The surface this binder covers on endoribonuclease YbeY, from Candidatus Cloacimonadota, spans a helix bearing tyrosines and arginines, strands with exposed hydrophobic side chains, and a cluster of histidines. The design is a minibinder of 83 residues. Every structure and binding outcome here is computed, not measured.

Target sequence: MNSLELIGETIIPESEQEKIAELICSQEDPEHSYQICVKTVDSETMKHYNKRYRGLNETTDILSFITADLPACAIEERDEEDGFSAKPVRICDIIIDIKRLFQQKGIRTLEEEYRAVLIHGLLHLVGYDHIRSADAEKMNKKEEYYLKQTQGEI

Starting binder, the first baseline: GSLPPELRLSEKEFQEVMKKVNKELKKLDEKGELAKSNFVDVKVSKKIAEKVLNEIEEEISPFLMAYEDKNGDYWVRHAVIKQ

Problem: The binder's terminal Q83 hydrogen-bonds to target R54 and, through its backbone, to H120, H124 and H130. Does Q83S give better predicted affinity than the baseline has?

Solution: Yes, better. Serine keeps those bonds except the one to H124, although binder L64 leaves target Y53. A short polar side chain apparently suffices here. Q83S joins the baseline.

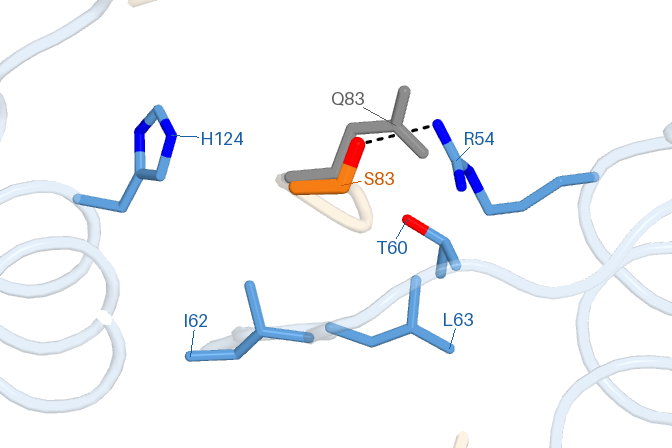
Q83S, with the old side chain gray, the new one orange, and target R54, T60, I62, L63 and H124 blue. Each close-up shows one of several predicted models, with close polar atoms joined by dashes; a bond that most other predictions lack is treated as absent in the text.

Problem: Binder loop residue S61 hydrogen-bonds to target Y53. Is the binder predicted to bind better with S61D?

Solution: No, worse. Aspartate keeps the bond and also rests against Y53, so contacts alone do not explain the loss. Partly burying a charge may be costly.

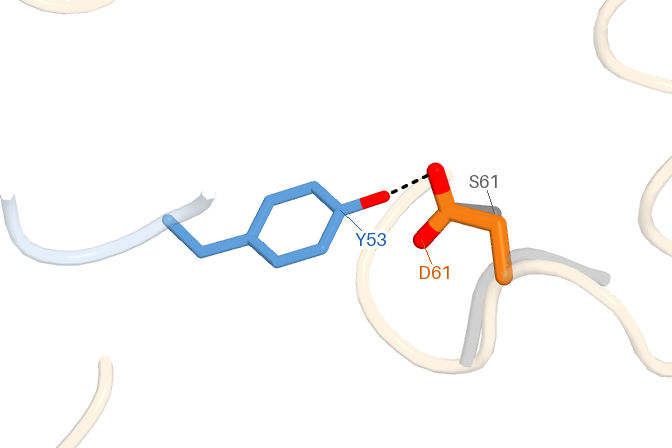
S61D beside target Y53.

Problem: E68, on the binder's second strand, has no lasting target contact. Which word fits the E68K mutant's predicted binding: stronger or weaker?

Solution: Neither; about equal. Lysine makes no lasting contact either, which probably explains why reversing the charge matters little. The baseline keeps E68.

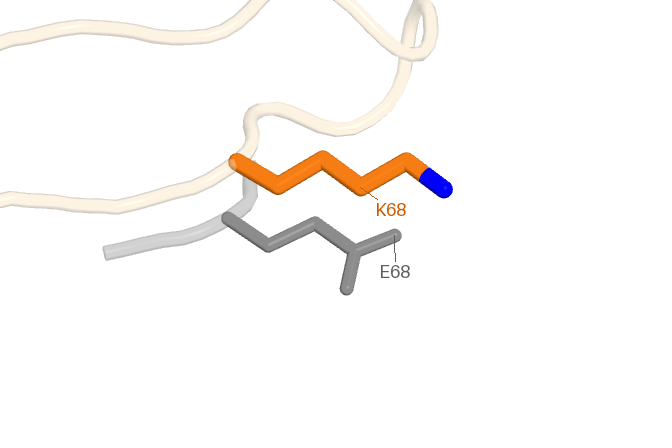
E68K, with no target residue near enough to draw.

Problem: Binder loop residue F63 nestles among target Y49, Y53, L63, F65 and I95. How would you rate F63Y for predicted binding?

Solution: Harmful, most likely. Tyrosine finds no stable contact and the binder shifts, its F14 leaving target Y53 and its F39 leaving target I66 and T67. This largely hydrophobic patch seems to accommodate a hydroxyl poorly.

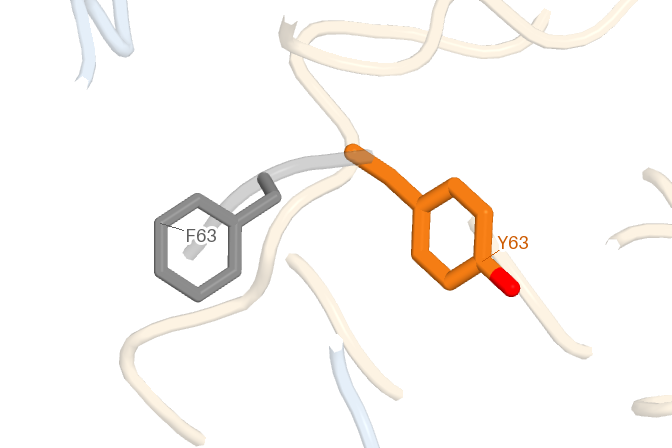
F63Y, with the old binder laid onto the new pose and no target residue in range.

Problem: I60, in a binder loop, makes no consistent contact with the target. Does I60G make this a weaker binder in the prediction?

Solution: No, a stronger one. Glycine also stays off the target, but binder P62 trades target Y49 for D93, and binder L64 and H78 meet target Y53. A more flexible backbone may let these residues settle. The baseline now carries Q83S and I60G.

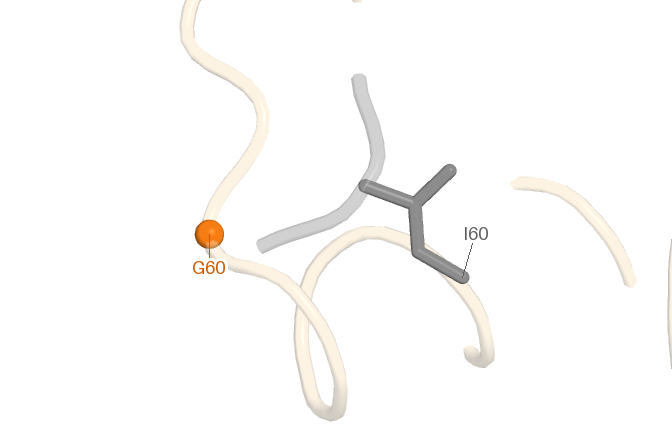
I60G, with the old binder laid onto the new pose and no target residue in range.

Problem: Binder F63 now touches target Y49, Y53, F65 and I95. Would you expect F63V to loosen the binder's hold?

Solution: Yes, the modelled hold loosens. Valine keeps the aromatic neighbours but misses I95, and binder P62 and H78 lose contacts. New hydrogen bonds from the binder to target K39 and Y53 apparently cannot make up for the missing ring.

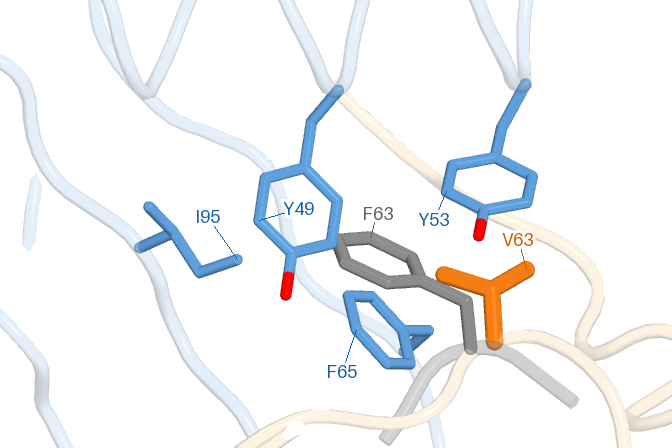
F63V among target Y49, Y53, F65 and I95.

Problem: The binder's terminal S83 hydrogen-bonds to target R54 and, through its backbone, to H120. Does S83M give better predicted affinity than the baseline has?

Solution: No, poorer. Methionine lies against target R54 and T60 and adds backbone bonds to H124 and H130, but gives up the hydrogen bond to R54. That polar link may be worth more than the added contacts.

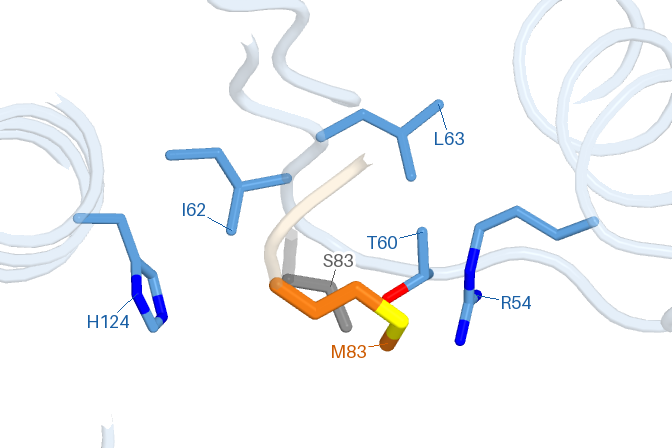
S83M with target R54, T60, I62, L63 and H124.

Problem: S2, in the binder's opening loop, has no regular partner on the target. Is binding predicted to be better with S2A?

Solution: No, about the same. Alanine finds no partner either, so the hydroxyl seems dispensable. The baseline keeps S2.

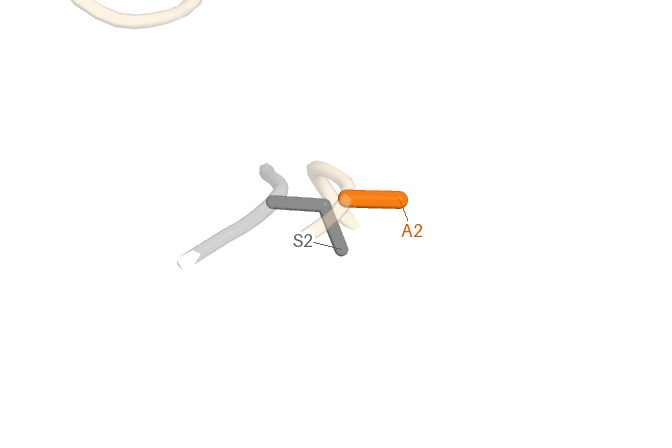
S2A, with no target residue close enough to show.

Problem: F14, on the binder's first helix, leans on target R52 and Y53. Is the F14V mutant's predicted binding stronger or weaker?

Solution: Weaker. Valine touches R52 but not Y53, and binder F39 loses target I66, T67 and A68. Despite some new contacts elsewhere, the binder probably needs a ring long enough to span both helix residues.

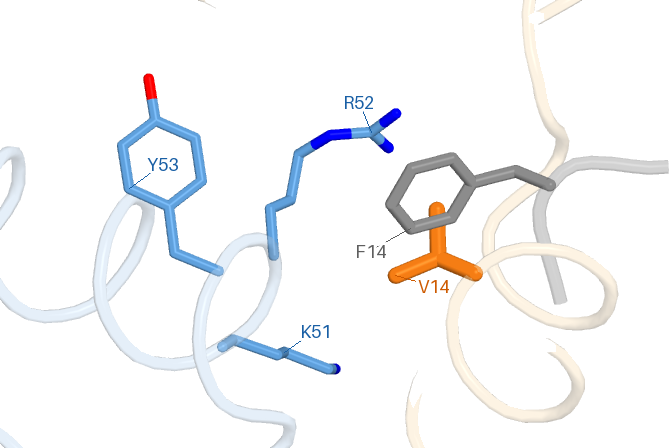
F14V beside target K51, R52 and Y53.

Problem: L64, on the binder's second strand, rests against target Y53. How does L64H rate for predicted binding?

Solution: Very harmful, most likely. Histidine instead touches target A68 and hydrogen-bonds to the backbone of T67, while binder F14 and M18 also lose target Y53. The polar ring seems to favor an arrangement that breaks up this hydrophobic cluster.

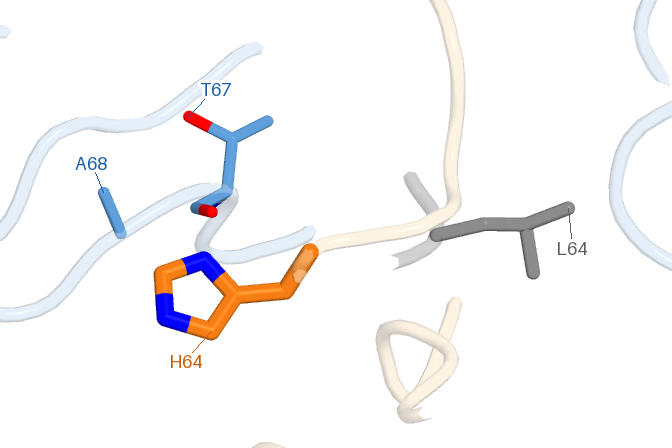
L64H near target T67 and A68, with the old binder laid onto the new pose.

Problem: In the current baseline, binder loop residue S61 only grazes target Y53. Does S61W make this a weaker binder in the model?

Solution: Yes, much weaker. Tryptophan merely brushes target Y49, and binder I81 loses target Y53. These small changes hardly explain so large a drop, but together with S61D the result suggests a preference for a small, uncharged residue.

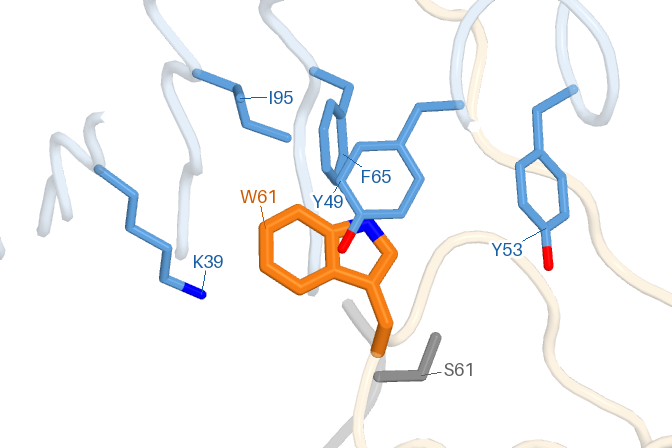
S61W with target K39, Y49, Y53, F65 and I95.

Problem: V21, on the binder's first helix, makes no sustained target contact. Would you expect V21I to loosen the hold?

Solution: No, the predicted hold is essentially unchanged. Isoleucine also stays clear of the target, so its extra carbon presumably has little to do. The baseline keeps V21.

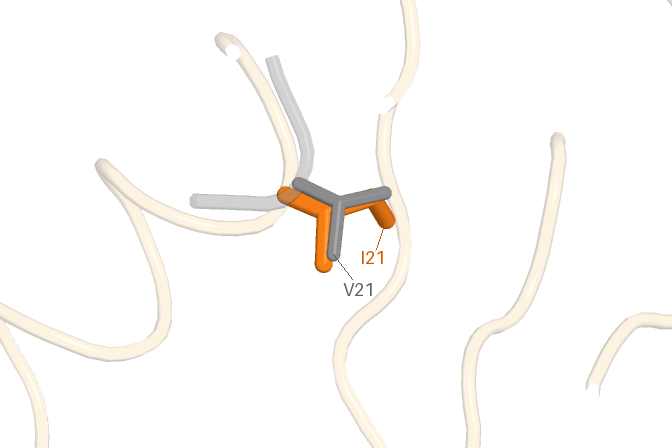
V21I, with no target residue within drawing distance.

Problem: The ring of binder F14 lies against R52 and Y53 on the target helix. Does F14Y give better predicted affinity than the baseline has?

Solution: No, far poorer. Tyrosine exchanges that packing for hydrogen bonds to the backbone of target K51 and R52. Binder M18 loses target Y53, and binder P62 leaves target F65 and D93. Satisfying the hydroxyl appears to pull the interface out of register.

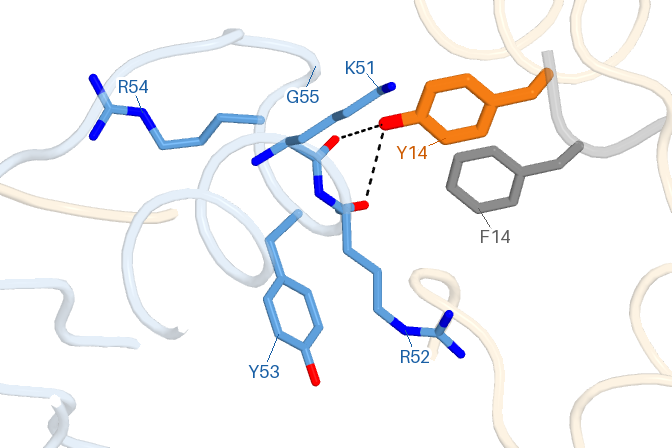
F14Y beside target K51, R52, Y53, R54 and G55.

Problem: From its loop, binder F63 bridges Y49 and Y53 on the target helix and F65 and I95 on the strands. Is the binder predicted to bind better with F63L?

Solution: No, far worse. Like valine, leucine keeps the aromatic partners but misses I95, and binder P62 and H78 lose contacts. Hydrophobicity without phenylalanine's reach and flat shape seems insufficient.

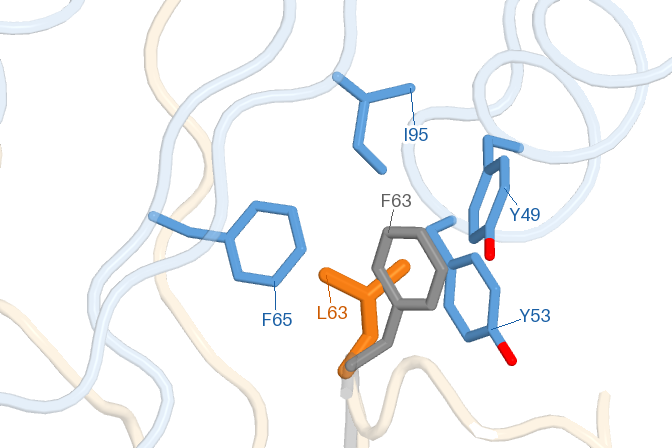
F63L among target Y49, Y53, F65 and I95.

Problem: F63Y returns, this time on the baseline containing I60G, where binder F63 meets target Y49, Y53, F65 and I95. Is this mutant's predicted binding stronger or weaker?

Solution: Much weaker. Tyrosine touches target R52, Y53 and F65 and hydrogen-bonds to the R52 backbone, but abandons Y49 and I95. Binder F14 and M18 lose target Y53. The hydroxyl's need for a polar partner may draw the ring out of its seat.

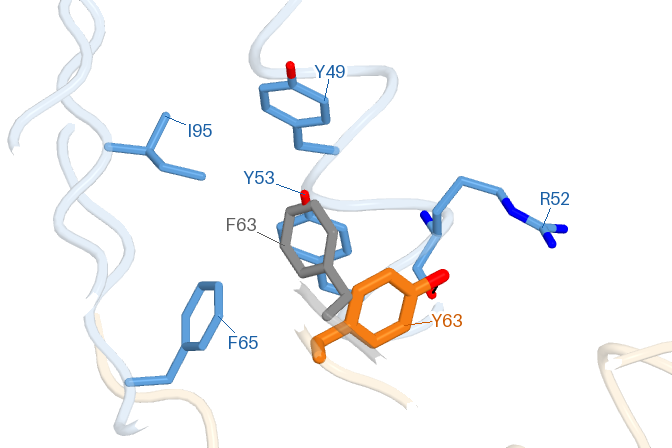
F63Y with target Y49, R52, Y53, F65 and I95.

Problem: L9, in the loop before the binder's first helix, has no persistent target contact. How would you rate L9I for predicted binding?

Solution: Beneficial, most likely. Isoleucine just skims target R52, while E55, on the binder's second helix, gains a hydrogen bond to target Y53. The benefit may be indirect, through a small adjustment of the binder's helices. L9I joins the baseline.

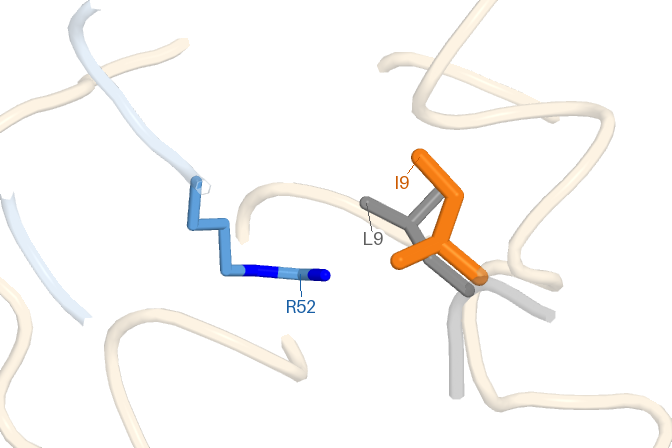
L9I near target R52.

Problem: A79, on the binder's third strand, sits against target F65. Does A79E make this a weaker binder in the prediction?

Solution: Yes, far weaker. The mutant cannot be placed reliably on the target, so its contacts are unknown. A longer, charged side chain probably cannot fit where a methyl group meets an aromatic ring.

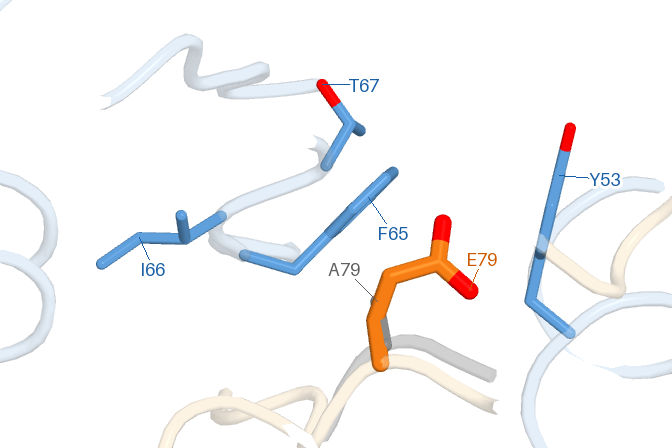
A79E with target Y53, F65, I66 and T67.

The best design overall carries the mutations L9I, I60G and Q83S. It is predicted to bind far better than the starting binder, and its interface is modelled with confidence.

Final sequence: GSLPPELRISEKEFQEVMKKVNKELKKLDEKGELAKSNFVDVKVSKKIAEKVLNEIEEEGSPFLMAYEDKNGDYWVRHAVIKS

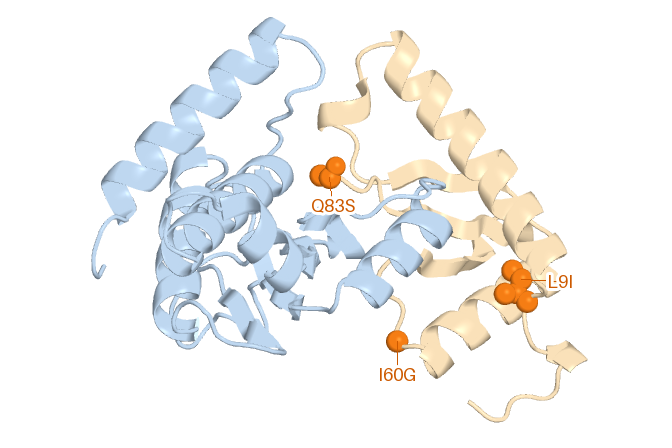
The final complex, with the target pale blue, the binder pale orange, and side chains that differ from the start as orange spheres.

The predictions favor a binder that gathers nonpolar side chains around target Y53 and F65: phenylalanine at binder positions 14 and 63, leucine at 64 and a small alanine at 79. Every replacement tried for binder F63 loses target I95, which suggests that reaching it matters. Around this core, binder E11 and E55 form salt bridges with target R52, binder F39 covers target I66 through D69, and binder K82 pairs its backbone with target S64, though no mutant tests these positions.

In the binder's loops, the predictions favor isoleucine at 9, glycine at 60, and a small, polar serine at both 61 and 83, hydrogen-bonding to target Y53 and R54 respectively. They argue against adding a hydroxyl or removing the ring at binder positions 14 and 63, histidine at 64, bulk or negative charge at 61 and 79, and a long nonpolar side chain at 83. Above all, they discourage gaining a hydrogen bond at the expense of the hydrophobic core.